Engineer: The target is a TIGR03086 family protein from Mycobacterium.

Target sequence: MTDWDMPVATVLGSMPAAQAIGIITYSTLIHSWDLAVAIDQPVEFDVSEAALAEAVGSQLVPALQPQGMFGPEVEVGTDASPTERVVAFSGRNPL

Starting binder sequence: SVEDEYKSAKKRFKKIVKLFLKVEDDESFDRFLDYFFGGRKNNPEMKEVRKEARKKFKKARKKGDKGKLEELLKELLGIVFPGFKLILNQ

Backbone model:
Amino acid sequence: MTDWDMPVATVLGSMPAAQAIGIITYSTLIHSWDLAVAIDQPVEFDVSEAALAEAVGSQLVPALQPQGMFGPEVEVGTDASPTERVVAFSGRNPL
Amino acid sequence: SVEDEYKSAKKRFKKIVKLFLKVEDDESFDRFLDYFFGGRKNNPEMKEVRKEARKKFKKARKKGDKGKLEELLKELLGIVFPGFKLILNQ
């Protein structure tokens, strides 16, 4: 059982394990998309996954763009899926 | 709750491992690494990391060693988020 107040190193510095879980999940979701594209097996995030990725990504992505970790947001249409919006926000092209 | 979030993170990690195990050739692995490293893919330090990762992938894939493939994925994810293994190995 993990001590949720335990400090954990992240790309944003040390933070409690409880906070780092969201960042780890975001990273896992985004790189699942990278894998899916690499092998031509598209993935869709479910509603809760997309919501988490939007919430975490809205803070994480702008903080790491100056360092080159994420590219500029890619524009998508108003009909873009939640998955497309999430990955486009990270600088990935879902189109 | 935090405990529920942790359980969901572990479940999601199992899913990405299953997806990674479907990468059967070096070309697909290289495409994954291109997406994974993004704008850092031409960084000299990342070039050495990519070279080592390709070597590990080739060796593990040739032997059919799923455990080594999972460890390789954990190593790669740990590059982006250093605490990754600590959280998911507990």

Analyst: Every structure and outcome here comes from computation, and none has been confirmed by experiment.

Engineer: In the first round, which way does affinity move with the binder mutations F20I, R40E, P82K and Q90A?

Analyst: Downward, in the prediction, so the starting sequence remains the working design. In the binder's first helix, I20 keeps the phenylalanine's contact with target L35, but I16 loses its own. Loop residue 40 moves from target M69 to G68. K82 gains a backbone hydrogen bond with target A9 while giving up the proline's contact with T10, and residue 90 stays peripheral. No single mutation can be blamed.

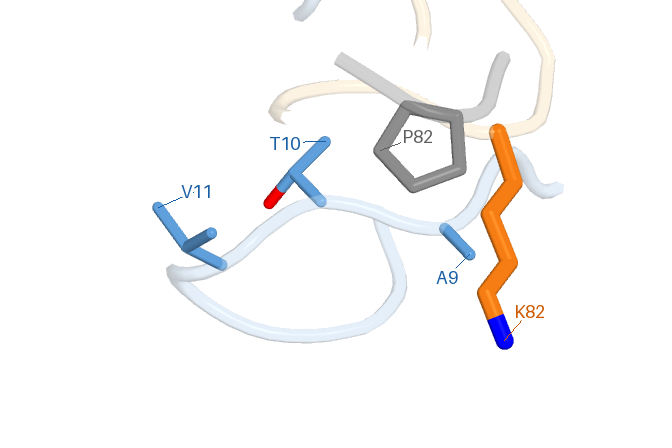
P82K beside target A9, T10 and V11, with the old side chain in gray, the new one in orange and target residues in blue. Throughout, dashed lines are the polar contacts of just the one model drawn; the text goes by what most predictions agree on, which may be fewer bonds.

Engineer: Do F20Y, F36M, G39Y and F84K together favor or disfavor binding?

Analyst: They are predicted to disfavor it. Y39 reaches from a loop to target F70, G71 and P72, and M36 still meets target H31. However, Y20 only grazes target L35, and K84, in the fifth helix, abandons target I24. Putting polar groups on those two hydrophobic patches may cost more than Y39 adds.

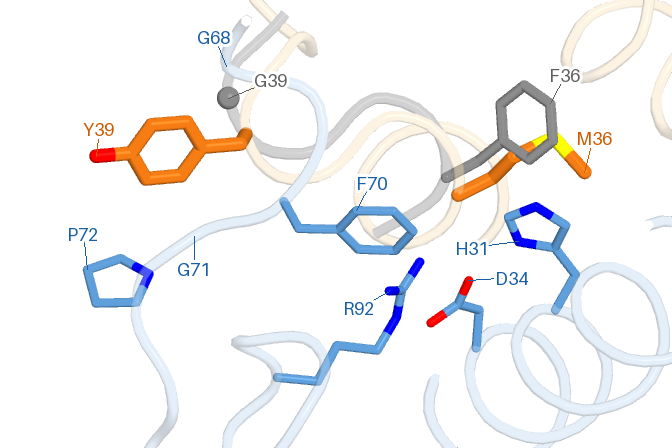
G39Y and F36M with target H31, F70, G71 and P72.

Engineer: With Y6F, F20L, K22I and V80Y, is the binder stronger or weaker than the working design?

Analyst: Much weaker, as modelled. F6 and L20 keep their partners, and Y80 settles against target V11 and M69. I22 still touches target I39 and Q41 but cannot make the lysine's hydrogen bond to Q41. Binder I16 also loses target H31 and L35, and binder L19 loses S32, so a loosened first helix is a possible cause.

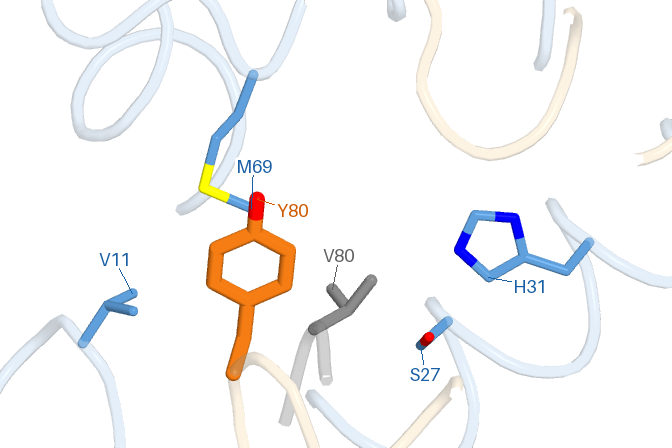
V80Y with target V11, S27, H31 and M69.

Engineer: Where does affinity go with V80Y alone?

Analyst: The predicted affinity stays about level, so V80 is kept. The valine, in the fourth helix, only brushes the target, whereas tyrosine rests on target H31 and M69 to no evident benefit. The previous large loss therefore probably involves the other mutations, alone or in combination.

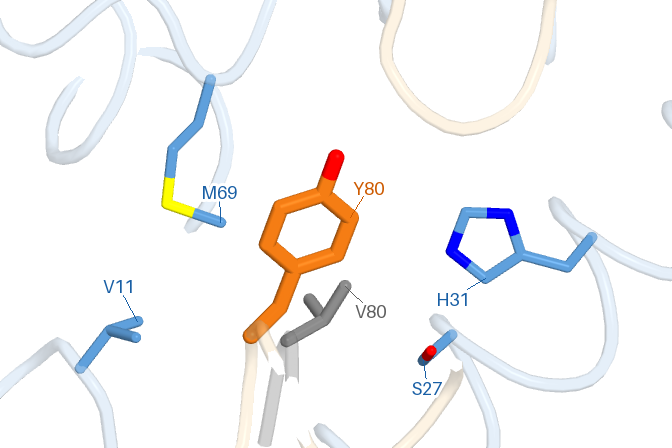
V80Y on its own, with target V11, S27, H31 and M69.

Engineer: Does E5T help or hurt binding?

Analyst: It is predicted to hurt. Threonine lies against target I21, which the glutamate hardly reaches, but farther along the first helix L19 loses target S32 and K22 loses target I39. A beta-branched residue may unsettle this helix, or the negative charge may matter.

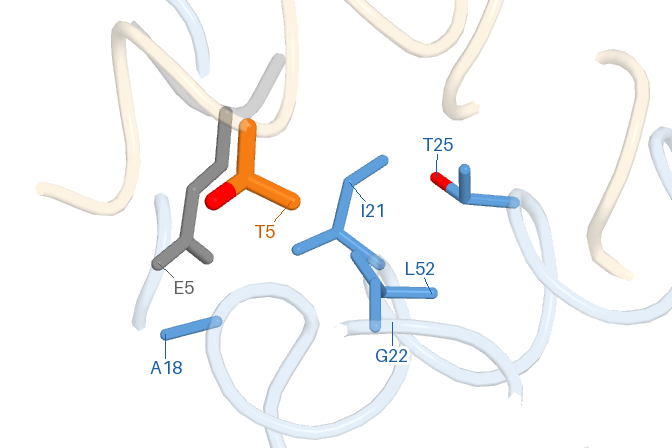
E5T near target A18, I21 and T25.

Engineer: Does R40K make a stronger binder or a weaker one?

Analyst: A weaker one, by prediction, although the charge is conserved. Arginine leans on target M69, while lysine shifts to G68 and forms a backbone hydrogen bond there. Binder F84 and L86 gain contacts, but P82 and I87 come away from the target's V8 to T10 stretch. Losing M69 or that stretch could account for the drop.

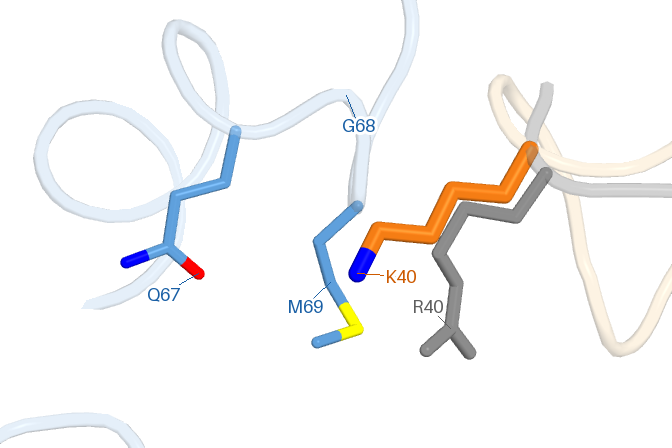
R40K beside target Q67, G68 and M69.

Engineer: What happens to affinity with F13R, R31H, F32R and V80P?

Analyst: The computed affinity falls sharply, and the binder adopts a different pose. R13 now meets target T28. In the second helix, H31 loses the arginine's hydrogen bond to the backbone of target A38, and R32 leaves target D34 and L35 for I39. P80 has no lasting contact. Charging a packing site and putting proline in a helix are both plausible causes.

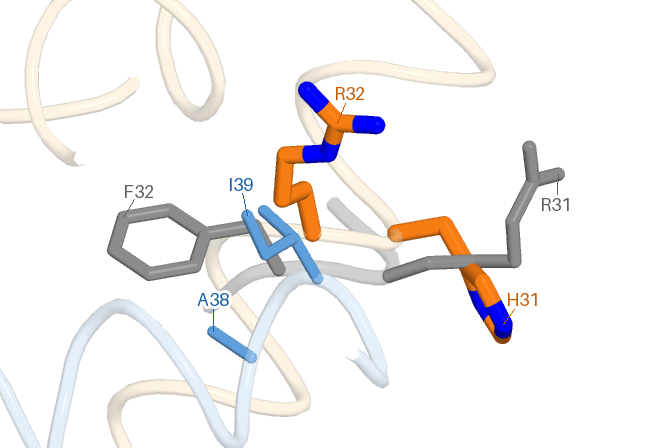
F32R and R31H near target A38 and I39, with the old binder laid onto the new pose.

Engineer: Are Y6T, F32M, F36T and P82W favorable or unfavorable as a set?

Analyst: Strongly unfavorable in the prediction, and the pose shifts. T6 and T36 form hydrogen bonds to target T25 and D34, but give up the aromatic contacts with target W4 and H31. M32 keeps its partners, while W82 leaves target A9 and T10 for I23. The new hydrogen bonds apparently do not make up for the disturbed packing.

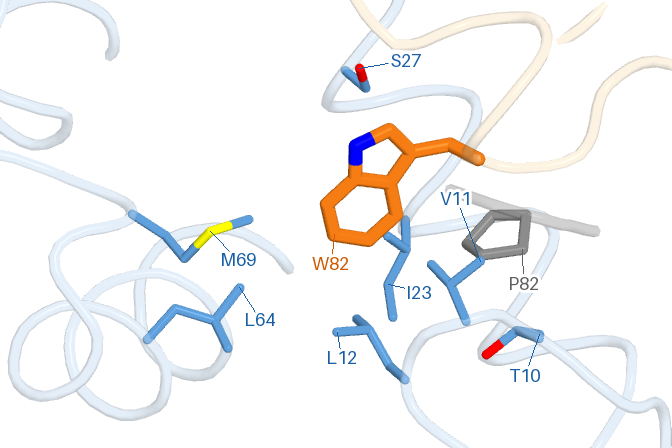
P82W with target T10, V11, I23 and S27.

Engineer: Is the E5D variant stronger or weaker?

Analyst: Neither; its predicted binding is about equal, and E5 stays. Both acids only skim target I21. Since threonine does worse, charge or the absence of beta branching may matter more here than direct contact.

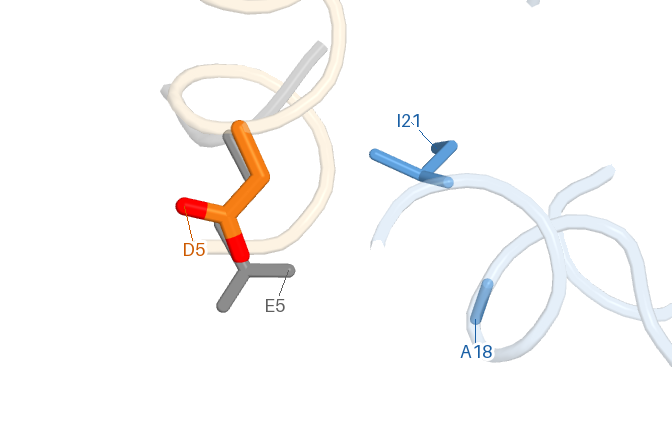
E5D near target A18 and I21.

Engineer: Which direction does affinity take with F81E?

Analyst: Upward, as predicted, and this becomes the working design. The phenylalanine, in the loop before the fifth helix, sits against target V11, I23, S27 and L60. Glutamate keeps V11 and I23, adds T10, and hydrogen-bonds to the backbone of V11. A carboxylate suits an available backbone NH, which phenylalanine's ring cannot satisfy in the same way, so that bond is a likely source of the gain. Binder F84 and L86 also add contacts, but the same ones appear with R40K, which fares worse.

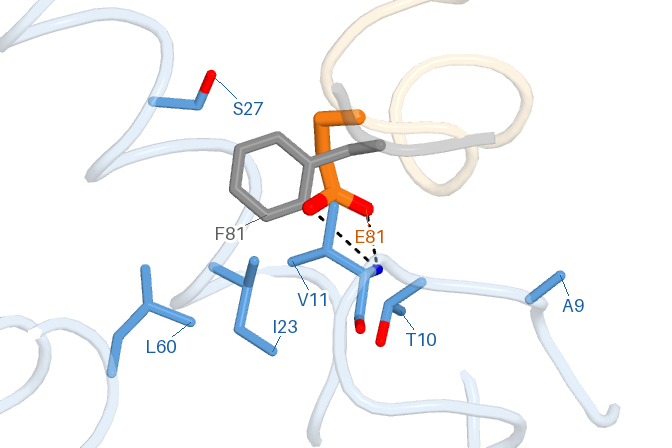
F81E with target T10, V11, I23, S27 and L60.

Engineer: On that new background, does L77H favor binding?

Analyst: It is predicted to disfavor it. Both side chains touch target H31 from the fourth helix, but with histidine, binder F84 loses target S27 and T28, and binder Y6 loses I21. A nonpolar leucine may fit against H31 better than a polar ring, though the local contacts don't settle that.

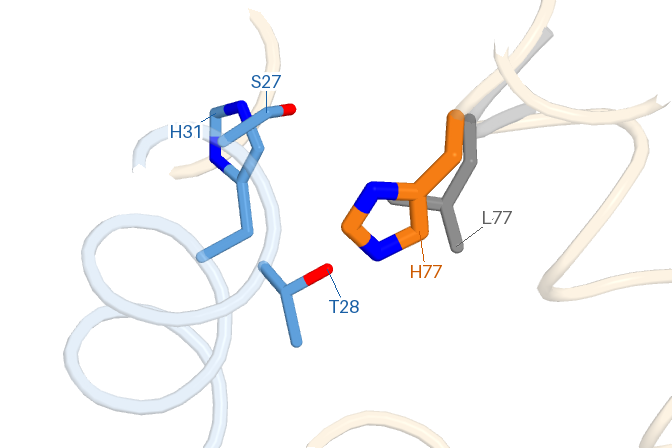
L77H with target S27, T28 and H31.

Engineer: Is R40M a stronger or a weaker binder than the working design?

Analyst: It is expected to bind about equally, so R40 stays. Methionine preserves the contact with target M69 that lysine and glutamate lose. That suggests packing there matters more than positive charge, although those earlier variants lack F81E.

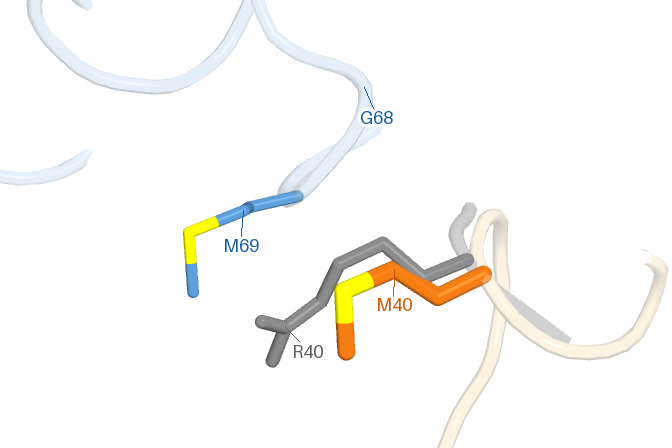
R40M beside target G68 and M69.

Engineer: How does affinity respond to V23I?

Analyst: It hardly moves in the prediction, and V23 is retained. Either side chain reaches target I39 from the loop after the first helix. With isoleucine, binder L19 loses target A36 and I39, so the extra bulk may just displace a neighbor.

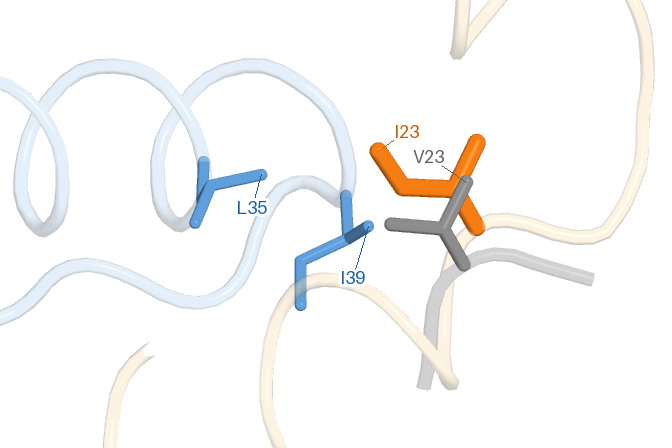
V23I with target L35 and I39.

Engineer: Does V2W work for or against binding?

Analyst: Neither, as modelled, so it is not adopted. At the start of the first helix, tryptophan meets the same target W4 and A18 as valine. The larger ring finds no new partner.

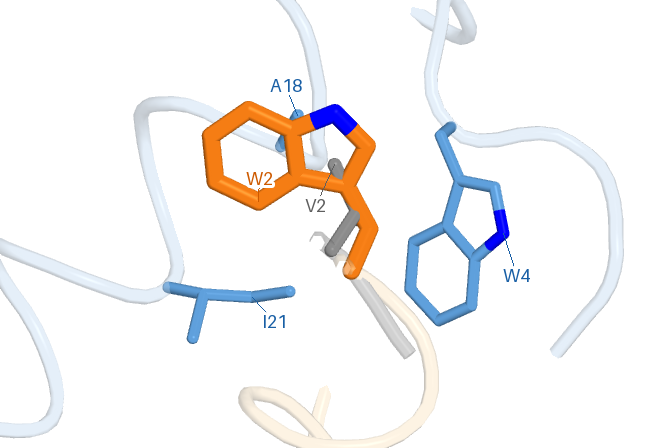
V2W near target W4, A18 and I21.

Engineer: Do V2T, R12A, I16M and G83S give a stronger binder or a weaker one?

Analyst: A stronger one, by prediction, and all four join F81E in the working design. T2 keeps target W4 and A18. A12 retains target T28 but loses L29 and the salt bridge to E49, which binder K15 takes over. Flexible M16 covers the same target T28, H31, S32 and L35 as isoleucine. S83 preserves the backbone hydrogen bond with target A9 and adds contact with V8. That addition and the rearranged salt bridge could both contribute, but no mutation is isolated.

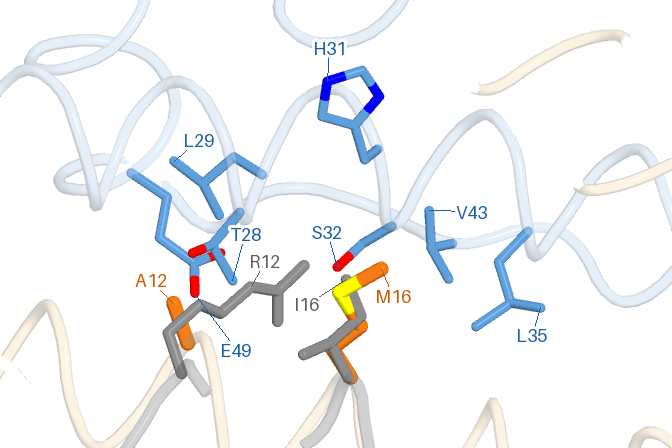
I16M and R12A with target T28, L29, H31, S32, L35 and E49.

Engineer: Does affinity rise or fall with Q90N?

Analyst: The predicted affinity holds about steady, so Q90 stays. The binder's last residue goes from grazing target T2 to grazing target M1, and seems too peripheral to matter.

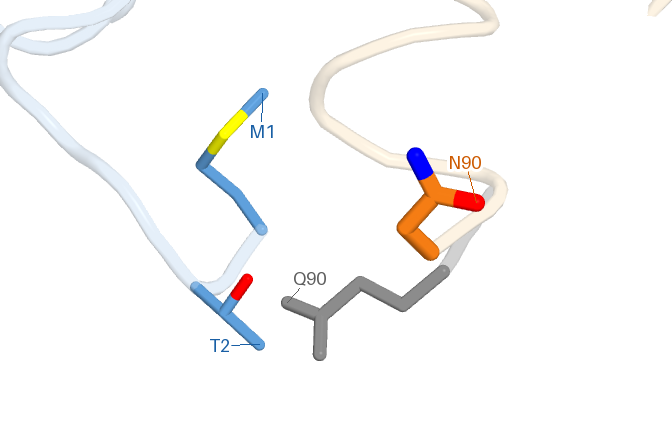
Q90N near target M1 and T2.

Engineer: Do Y35R, F36H, S83F and L88M favor or disfavor binding?

Analyst: They are predicted to disfavor it, and none is kept. R35 holds target D34 and V37 but loses A38. H36 adds a hydrogen bond to target H31, and M88 stays on target I24. F83 reaches target T10, A20, I23 and I24, yet loses V8 and the backbone bond with A9. Position 83 may need to be small to sit against that strand, though the other mutations could share the blame.

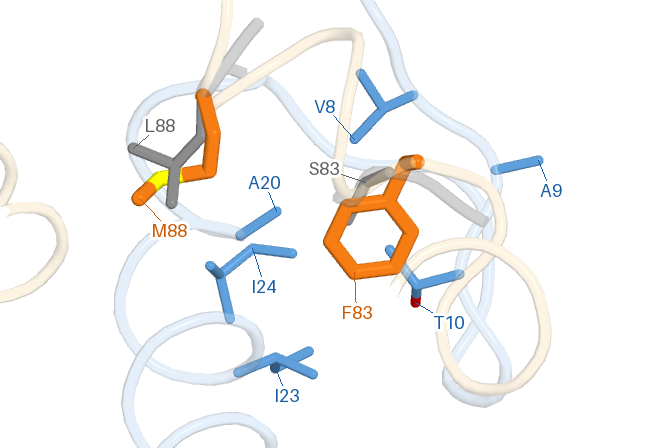
S83F and L88M with target V8, A9, T10, A20, I23 and I24.

Engineer: Is Y35N stronger or weaker than the working design?

Analyst: About equivalent in predicted binding, so Y35 remains. Tyrosine spans target D34, V37 and A38 from the second helix. Asparagine touches only D34 but hydrogen-bonds to its backbone, which may offset the lost packing.

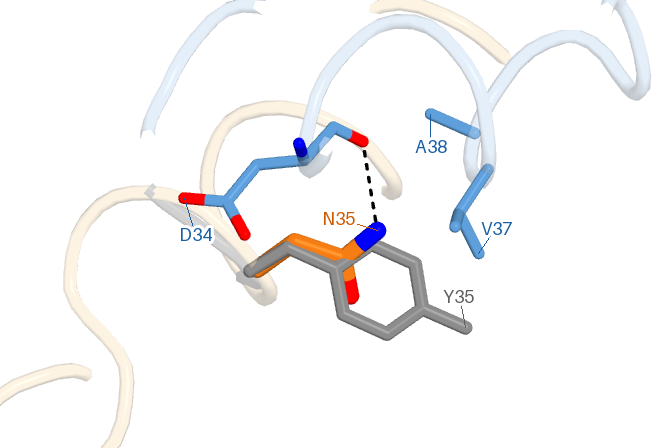
Y35N with target D34, V37 and A38.

Engineer: Which design comes out best overall?

Analyst: The one carrying V2T, R12A, I16M, F81E and G83S. It is predicted to bind better than the start, and its interface is modelled with confidence.

Final sequence: STEDEYKSAKKAFKKMVKLFLKVEDDESFDRFLDYFFGGRKNNPEMKEVRKEARKKFKKARKKGDKGKLEELLKELLGIVEPSFKLILNQ

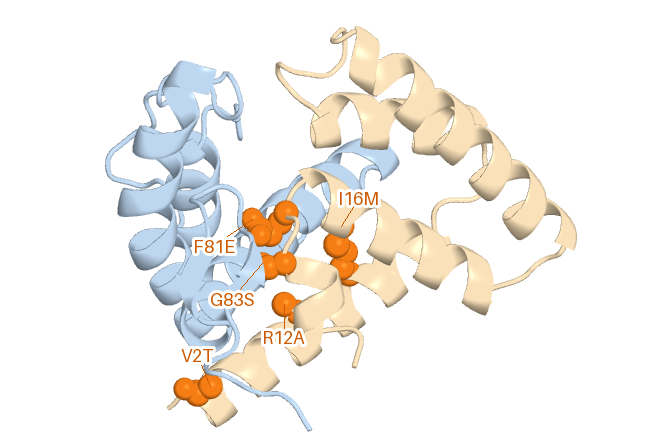
The final complex, with the target in pale blue, the binder in pale orange and side chains that differ from the start as orange spheres.

Engineer: What does this target want from a binder?

Analyst: The predictions favor hydrophobic cover along the target helix from T28 to I39, supplied by binder M16, L19, F20, V23, F32, F36 and L77. Binder F84, I87 and L88 cover target I24, while T2 and Y6 meet target W4. Polar contacts border this packing: binder K11 with target D46, K15 with E49, K22 with Q41, and R31 with the backbone of A38.

They also favor engaging the target backbone from A9 to V11. Glutamate at binder position 81 is the only improvement traced to a single mutation. Beside it, proline at 82 and a small residue at 83 appear to suit that stretch.

Extra bulk at binder positions 2, 23 and 80 brings no predicted gain, and 35 and 90 tolerate asparagine. The substitutions to avoid on their own are threonine at 5, lysine at 40 and histidine at 77. Charges at 32 or 84, proline at 80, large rings at 82 or 83, and the loss of phenylalanine at 20 or 36 are also suspect, though that evidence comes only from combined mutations.